Client: How does an antibody grip a helical surface where acidic and basic side chains lie beside nonpolar ones? My target is a bacterial trigger factor ribosome-binding domain-containing protein, or possibly one domain of it.

Target: MTHGATATKEILMAMTLKLNVTFPLSIVVSSETIKDFQEAREEARKILADEKAKGRLKGETKYRVELLAGDKTDEQCFEQIYRQGIRECIKKDLAKEIAGSESRVRVGDVKVAFEAREVPEVELSERWTKTV

Starting antibody Fv: VH: QVQLTESGPGLVAPSQSLSITCTVSGFSLTSDAVHWVRQPPGKGLEWLVVILSDGSTYYNSALKSRLSISKDNSKSQVFLKMNSLQTDDTAMYYCARLLAKEYWGQGTTLTVSS VL: DIELTQSPATLSVTPGDSVSLSCRASQSVGGFLHWYQQKSHESPRLLIKYGALLMSGIPSRFSGSGSGTDFTLSINSVETEDFGMYFCQQSHSGPRTFGGGTKLEIK

The predicted pose of the binder on its target:
């Protein structure tokens, strides 16, 4: 039975479903990516040591150079980079895939929590994080 | 000082096979990956293949059936082989170290012509 | 394979103009997008790594922004030495891929 077939003056209210989605992720960063990143951090530090180059930095490039040249660990820098990428992927791509013509999806603040690492190394699929 | 130098045959007839050598200095092939990239005249760049420090290889999927890569760590040499050459394989061929301190060879031209 | 679409194909400018070059990926590459400059008869030169990280020795008039699928290379006040080809390249997924390029030329 379609809603219109009964012709009742029923108040069909829009329904908002509020939910929180939590799921675990594991990201394996290749040794080649780590090495590349460490070299990139050296380059960022050279830029900050040059007052002329430092003074010309703008926008996102300024932020990225300051992050990489700063005192955070490699792990902390990767956490910030992956946090940004995951948040953008969820807001842009996942919301788009969930939304249909009959619904709208609004993604609030995406929280990404990193677990404290216990060594030893964990081997995982390279497809998620790595290209050489 | 890091240096990569390509050497190859220059001119090859269609249907034959190519072998190009990349000789590296200033870093060890047991430490760093080496990539191959080609560029047809007047066109863009096409990534071909990488060989990692541990010997693992990853190929451009469109060319995988015709490509192979190997290395000799003790000679600091990387070898690119390509079978069944066609005229559209004519390009500048580069080997490169693609880390943040990036180094490219100067390239070697391959012309596939009868 | 991840396709990178660069626009515009050609950008004609006068030295001193500020410009932006676009690179759009067919799927998310996260932050693993890099920018290269190539002048005639030269090997490519890395300008920007990880979307926004300026490489040592590259003039700070170059900057990058973006993540996911949409990336921008900006040149503040183009100089005559900046004319040439610009390529984006992704290293998120194998195989690595390059965009088709943007030619920056004098007006």
């Amino acid at each position: 039975m379609t809603h219109g077939a009964t012709a009742t003056k029923e108040i069909l209210m829009a329904m908002t479903l509020k939910l929180n989605v939590t799921f675990p992720l594991s990201i394996v960063v290749s040794s080649e990516t780590i090495k590349d990143f460490q070299e990139a951090r050296e380059e960022a530090r050279k830029i900050l040591a040059d007052e002329k180059a430092k003074g010309r930095l703008k926008g996102e490039t300024k932020y990225r150079v300051e992050l990489l040249a700063g005192d955070k660990t490699d792990e902390q820098c990767f956490e910030q980079i992956y946090r940004q990428g995951i948040r953008e992927c969820i807001k842009k791509d996942l919301a788009k895939e969930i939304a249909g013509s009959e619904s709208r999806v609004r993604v609030g603040d995406v929280k990404v929590a990193f677990e404290a690492r216990e060594v030893p190394e964990v081997e995982l699929s390279e497809r998620w994080t790595k290209t050489v | 000082q890091v240096q990569l130098t390509e050497s190859g045959p220059g001119l090859v007839a269609p249907s034959q096979s190519l072998s190009i050598t990349c000789t590296v200095s200033g870093f060890s092939l047991t430490s760093d990956a080496v990539h191959w990239v080609r560029q047809p005249p007047g066109k863009g760049l096409e990534w071909l293949v990488v060989i990692l420090s541990d010997g693992s290889t990853y190929y451009n999927s469109a060319l995988k059936s015709r490509l192979s890569i190997s290395k000799d760590n003790s000679k600091s040499q990387v070898f690119l082989k390509m079978n069944s050459l066609q005229t559209d394989d004519t390009a500048m061929y580069y080997c490169a170290r693609l880390l943040a301190k990036e180094y490219w060879g100067q390239g070697t031209t391959l012309t596939v012509s009868s | 394979d991840i396709e990178l679409t660069q626009s515009p194909a050609t950008l004609s400018v006068t030295p001193g103009d500020s410009v932006s070059l676009s690179c759009r990926a067919s799927q998310s590459v996260g932050g693993f997008l890099h920018w290269y400059q190539q002048k005639s008869h030269e090997s490519p030169r890395l300008l920007i790594k990880y979307g926004a990280l300026l490489m040592s020795g590259i003039p700070s008039r170059f900057s990058g922004s973006g993540s996911g699928t949409d990336f921008t290379l900006s040149i503040n006040s183009v100089e005559t030495e900046d004319f040439g080809m610009y390529f984006c390249q992704q290293s998120h997924s194998g195989p690595r891929t390059f965009g088709g390029g943007t030619k920056l030329e004098i007006k």

Consultant: Burying a charge costs it its water, so the binder must offer polar partners while covering the nonpolar surface. Every structure and outcome here is a computational prediction rather than a measurement. Binder residues carry HC or LC, for heavy or light chain, and numbering is sequential along each chain. Each round is compared with the best design so far.

Client: Verdict on HC D32Q with HC V50I?

Consultant: Predicted to be detrimental, so the starting design stays. HC Asp32 forms a salt bridge with target Lys35, while HC Val50 has no steady contact. Neutral glutamine cannot keep that charge pairing, a plausible cost, but the mutant cannot be placed reliably and neither mutation is isolated.

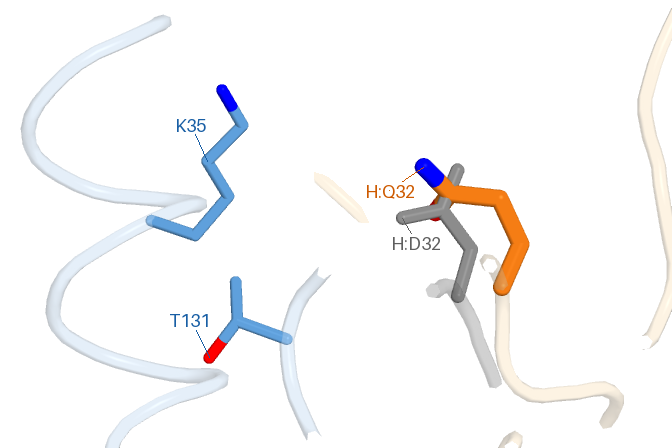
HC D32Q with target Lys35, showing the old side chain in gray, the new one in orange and target residues in blue. Here and below, any dashes link polar atoms that lie close in one sampled model; the text goes by what most predictions agree on, which may be fewer bonds.

Client: Say whether HC L99M with LC G30F raises binding.

Consultant: It does, greatly, in the prediction, and both carry forward. HC Met99 lies against target Lys35, Asp36 and Glu39, as leucine does. LC Phe30 reaches target Tyr82 and Gly85, where glycine makes no steady contact. That added nonpolar cover may explain the gain, though the mutations arrive together and HC Lys101 also loses an unfavorable approach to target Lys46.

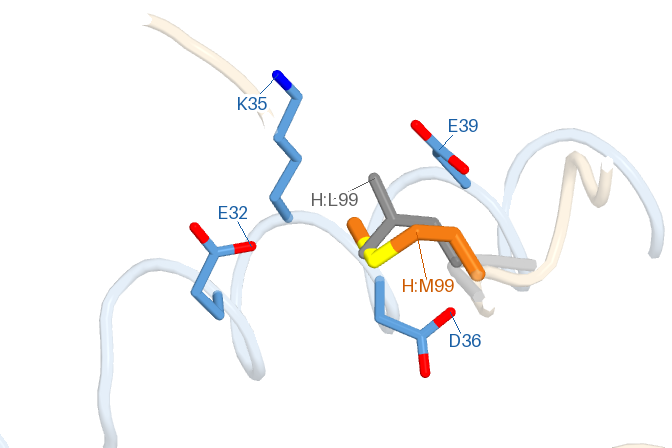
HC L99M with target Glu32, Lys35, Asp36 and Glu39.

Client: Does LC G31V make this a weaker binder?

Consultant: Not weaker; predicted to be stronger, in fact, and it is kept. In CDR-L1, glycine only grazes target Ile81, whereas valine rests against it. Burying these nonpolar surfaces together probably supplies the improvement.

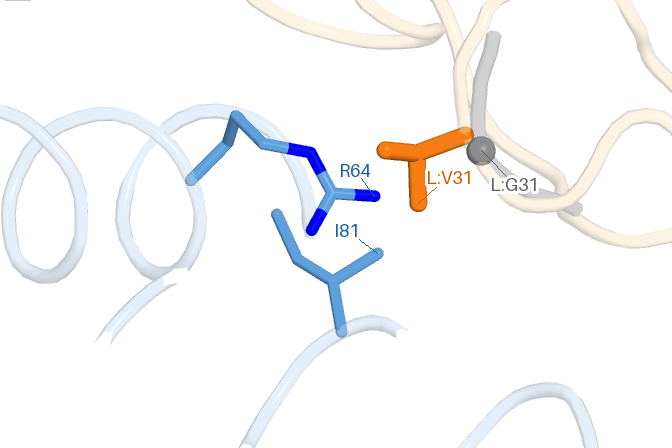
LC G31V with target Arg64 and Ile81.

Client: Does HC M99K with LC L53D tend to improve or spoil binding?

Consultant: It is predicted to spoil it badly, and both are dropped. No dependable bound structure emerges. LC Leu53 sits among target Ala40, Ala44 and Leu68, likely poor company for a carboxylate. Lysine replacing HC Met99 would put a positive charge near target Lys35, though also near Asp36 and Glu39. Either mutation could be responsible.

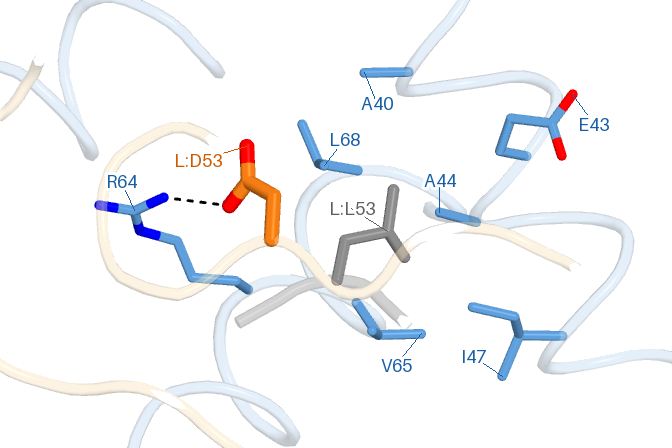
LC L53D with target Ala40, Ala44 and Leu68.

Client: Which direction does binding move with LC F30I and LC L53A?

Consultant: Nowhere much; predicted binding stays flat, and neither is kept. LC Ile30 retains target Tyr82 and Gly85 but loses Ile86. LC Ala53 gives up leucine's contacts and only brushes target Arg64, Val65 and Leu68. New contacts nearby, including LC Leu54 against target Ile47, may compensate.

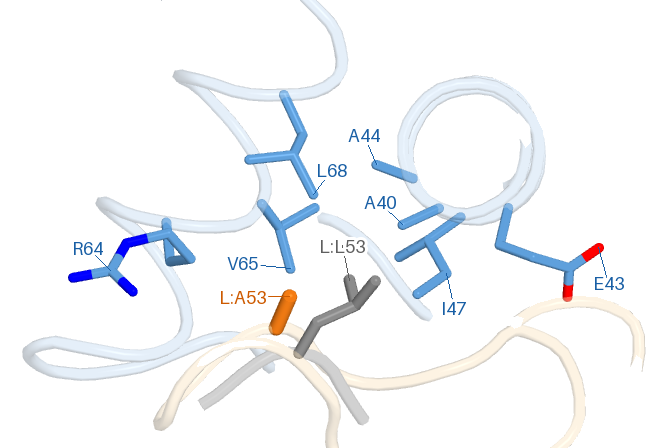
LC L53A with target Ala40, Ala44, Arg64, Val65 and Leu68.

Client: What do HC H35G and LC Y50K do to affinity?

Consultant: They sharply reduce predicted affinity and are discarded. HC His35 only skims target Glu32, but LC Tyr50 lies against target Phe37 and Ala40 and hydrogen-bonds to Asp36 and the Phe37 backbone. Lysine may suit that partly nonpolar spot poorly, or glycine may loosen the heavy chain. The mutant's placement is too uncertain to tell.

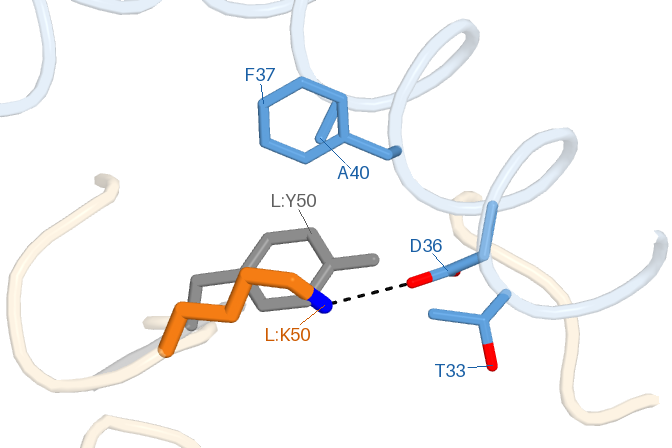
LC Y50K with target Asp36, Phe37 and Ala40.

Client: Verdict on LC V31W with LC L53I?

Consultant: Beneficial in the prediction, and both join the best design so far. Where valine meets only target Ile81, LC Trp31 also spreads across Tyr63, Arg64, Leu67 and Gln84, hydrogen-bonding to the last. LC Ile53 keeps target Leu68 and trades Ala40 and Ala44 for Arg64 and Val65. The broad indole ring is an appealing explanation, but the credit cannot be divided.

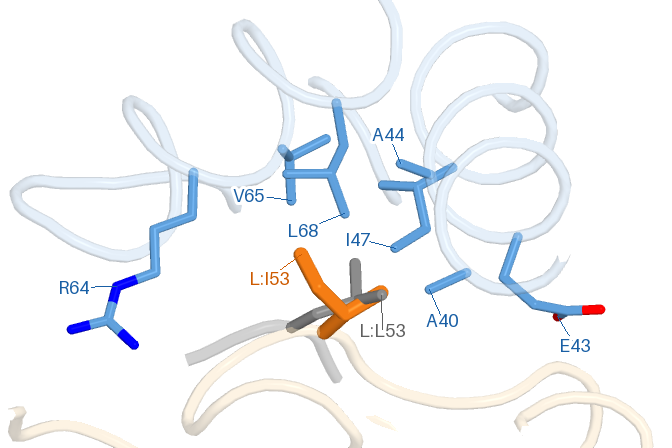
LC L53I with target Ala40, Ala44, Arg64, Val65 and Leu68.

Client: Say whether HC K101M with LC W31F raises binding.

Consultant: It doesn't; it lowers predicted binding greatly, so neither stays. HC Lys101 touches target Glu39 and forms a salt bridge with Glu42, while methionine holds no steady contact. LC Phe31 keeps target Arg64 and Ile81 and adds Phe37, but loses Tyr63, Leu67 and Gln84. HC Glu102 also ends up near target Glu39 and Glu43, which probably adds repulsion.

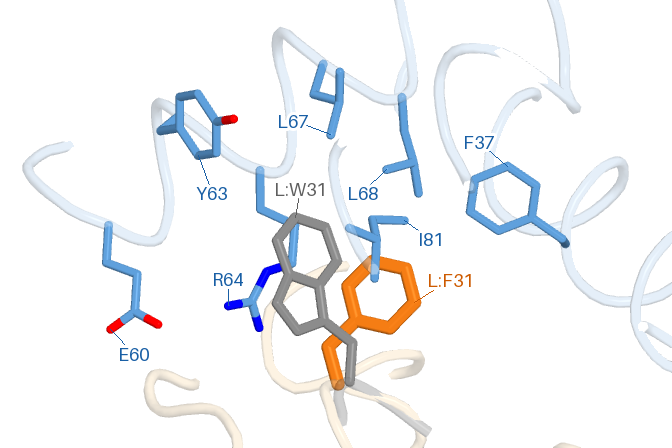
LC W31F with target Phe37, Tyr63, Arg64, Leu67 and Ile81.

Client: Does HC M99N with LC W31F make this a weaker binder?

Consultant: Yes, a much weaker one by prediction, and both are dropped. HC Asn99 trades methionine's contacts for a touch on target Glu32 and a backbone hydrogen bond with Asp36, while HC Arg97 loses its salt bridge to target Glu39. LC Phe31, lacking the indole NH, again has no bond to target Gln84. That repetition suggests tryptophan matters, although each round includes another mutation.

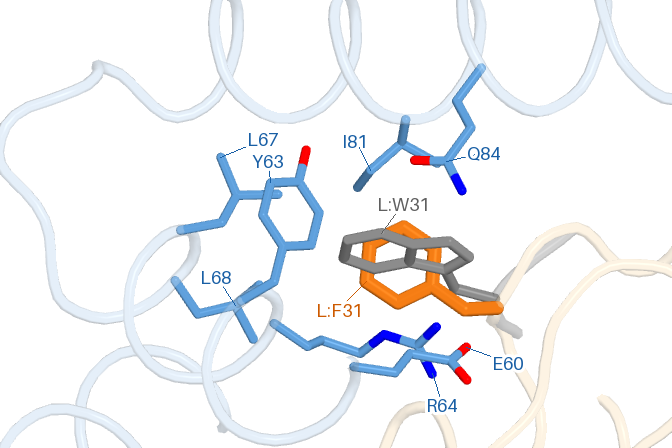
LC W31F with target Tyr63, Arg64, Leu67, Ile81 and Gln84.

Client: Does HC V50Q with LC Y50D tend to improve or spoil binding?

Consultant: It seems to do neither in the prediction, so nothing changes. HC position 50 has no steady target contact with either residue. LC Asp50 keeps only the backbone hydrogen bond to target Arg64, losing tyrosine's contacts with Asp36, Phe37 and Ala40. The contacts don't explain why this costs so little.

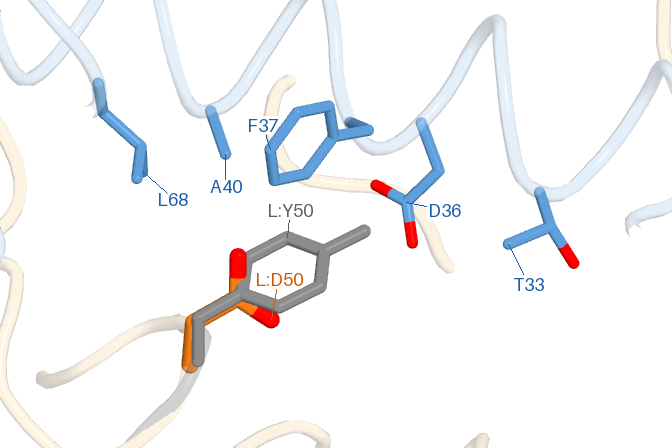
LC Y50D with target Asp36, Phe37 and Ala40.

Client: Which direction does binding move with HC A100Y?

Consultant: Downward, as modelled, so alanine stays. Tyrosine keeps alanine's backbone hydrogen bond to target Asp36 and its contacts with Glu39 and Ala40, and adds Glu43. However, neighboring HC Lys101 loses its hold on target Glu39, and LC Trp31 its bond to target Gln84. The bulky ring probably nudges CDR-H3 out of place.

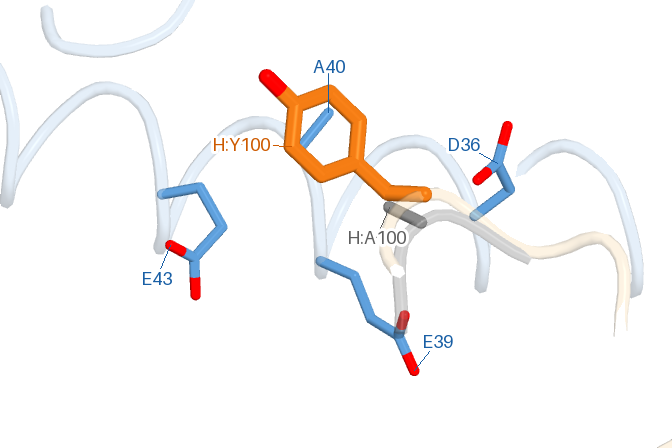
HC A100Y with target Asp36, Glu39, Ala40 and Glu43.

Client: What does LC F30E do to affinity?

Consultant: It reduces expected affinity greatly and is not kept. Glutamate still lies against target Tyr82 and Gly85, but presumably pays to shed water there with no positive partner. Next door, LC Trp31 loses target Gln84 and LC Phe32 loses target Ile81. Since isoleucine seems tolerated here, nonpolar character may matter more than a ring.

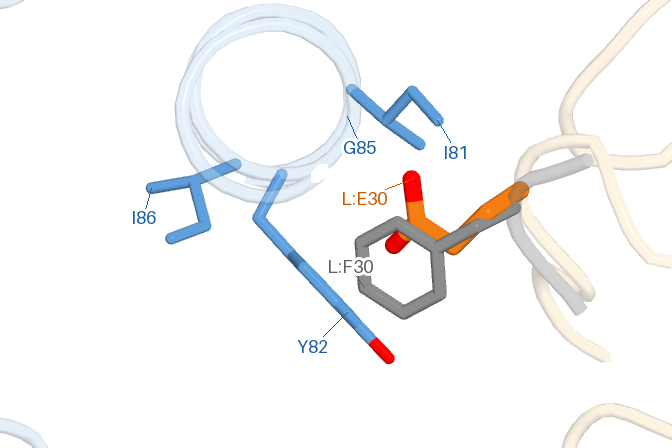
LC F30E with target Ile81, Tyr82, Gly85 and Ile86.

Client: Verdict on HC L52H?

Consultant: Predicted to be neutral, and leucine stays. Both side chains lean on target Glu32 from CDR-H2. Histidine gains no hydrogen bond or salt bridge, which may be why its polarity brings no benefit.

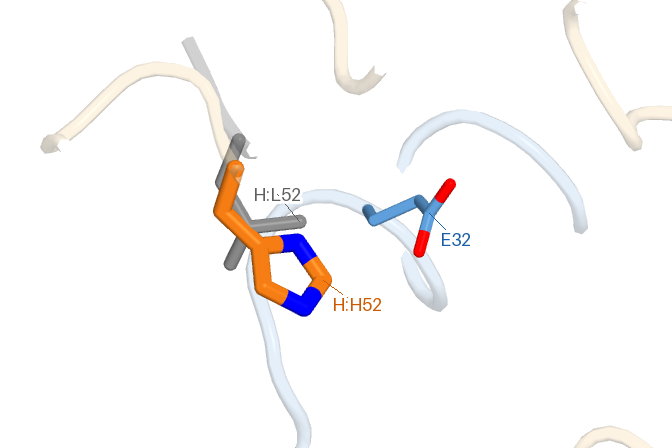
HC L52H with target Glu32.

Client: Say whether HC K101R with LC G51N raises binding.

Consultant: It doesn't; computed binding is about flat, and neither carries forward. HC Arg101 keeps lysine's backbone hydrogen bond to target Glu39 and moves the salt bridge from Glu42 to Glu39, so either positive residue seems to serve. LC Asn51, like glycine, scarcely reaches target Arg64. LC Tyr50 loses target Asp36 but gains Leu68.

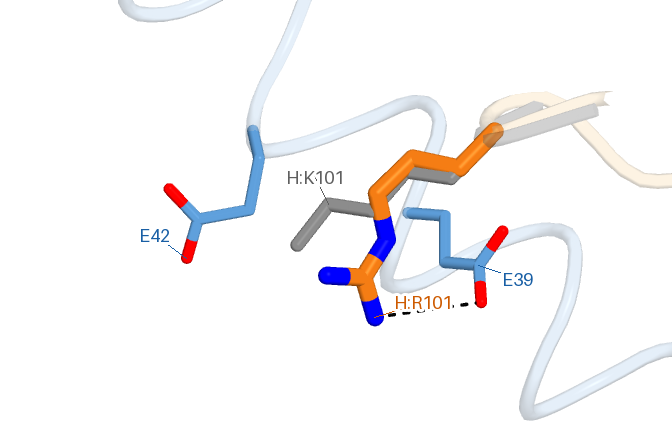
HC K101R with target Glu39 and Glu42.

Client: Does LC Y50F make this a weaker binder?

Consultant: Not weaker, just about equivalent in the prediction, so tyrosine stays. Phenylalanine keeps the contacts with target Asp36, Phe37 and Ala40 and the backbone bond to Arg64. The hydroxyl's hydrogen bonds disappear, suggesting that they add little, perhaps because they merely replace bonds to water.

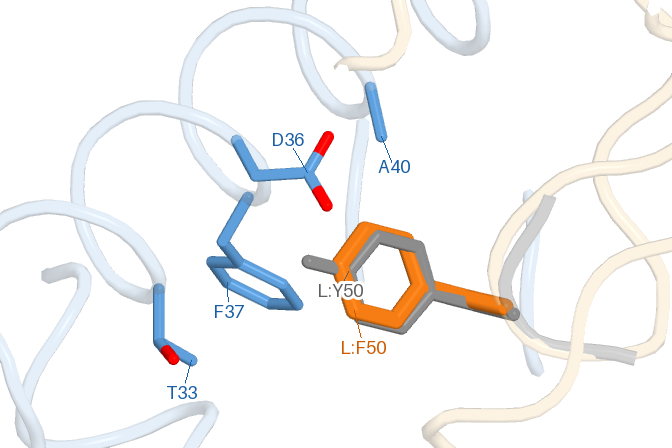
LC Y50F with target Asp36, Phe37 and Ala40.

Client: Which design comes out best overall?

Consultant: The one from round seven, carrying HC L99M and LC G30F, G31W and L53I relative to the start. It is predicted to bind far better than the starting design, with a confidently modelled interface.

Final design: VH: QVQLTESGPGLVAPSQSLSITCTVSGFSLTSDAVHWVRQPPGKGLEWLVVILSDGSTYYNSALKSRLSISKDNSKSQVFLKMNSLQTDDTAMYYCARLMAKEYWGQGTTLTVSS VL: DIELTQSPATLSVTPGDSVSLSCRASQSVFWFLHWYQQKSHESPRLLIKYGAILMSGIPSRFSGSGSGTDFTLSINSVETEDFGMYFCQQSHSGPRTFGGGTKLEIK

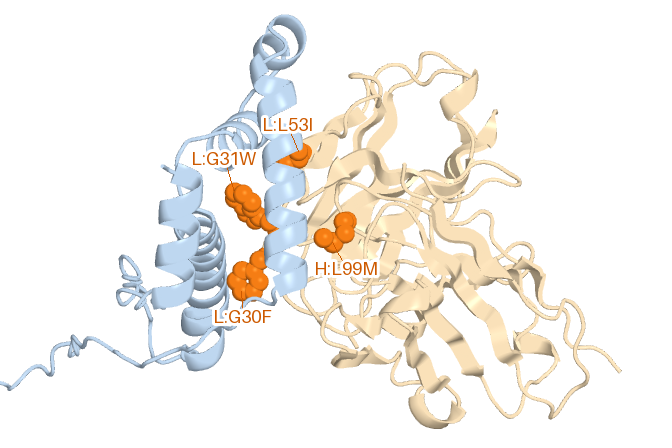
The whole final complex, with the target pale blue, the binder pale orange and side chains that differ from the start as orange spheres.

Client: What does this target want from a binder?

Consultant: The predictions favor nonpolar cover from the light chain: phenylalanine at LC 30 over target Tyr82 and Gly85, tryptophan at LC 31 across Ile81 and its neighbors, and an aliphatic residue at LC 53 beside Leu68. From the heavy chain they favor complementary charge, with HC Asp32 facing target Lys35 and lysine or arginine at HC 101 facing Glu39 and Glu42, alongside methionine at HC 99 and a small residue at HC 100. HC 52 and the LC Tyr50 hydroxyl look forgiving.

The clearest things to avoid are glutamate at LC 30 and tyrosine at HC 100. From paired mutations only, the predictions also discourage aspartate at LC 53, lysine at LC 50, glycine at HC 35, lysine or asparagine at HC 99, shrinking LC Trp31, and removing the charge at HC 32 or HC 101.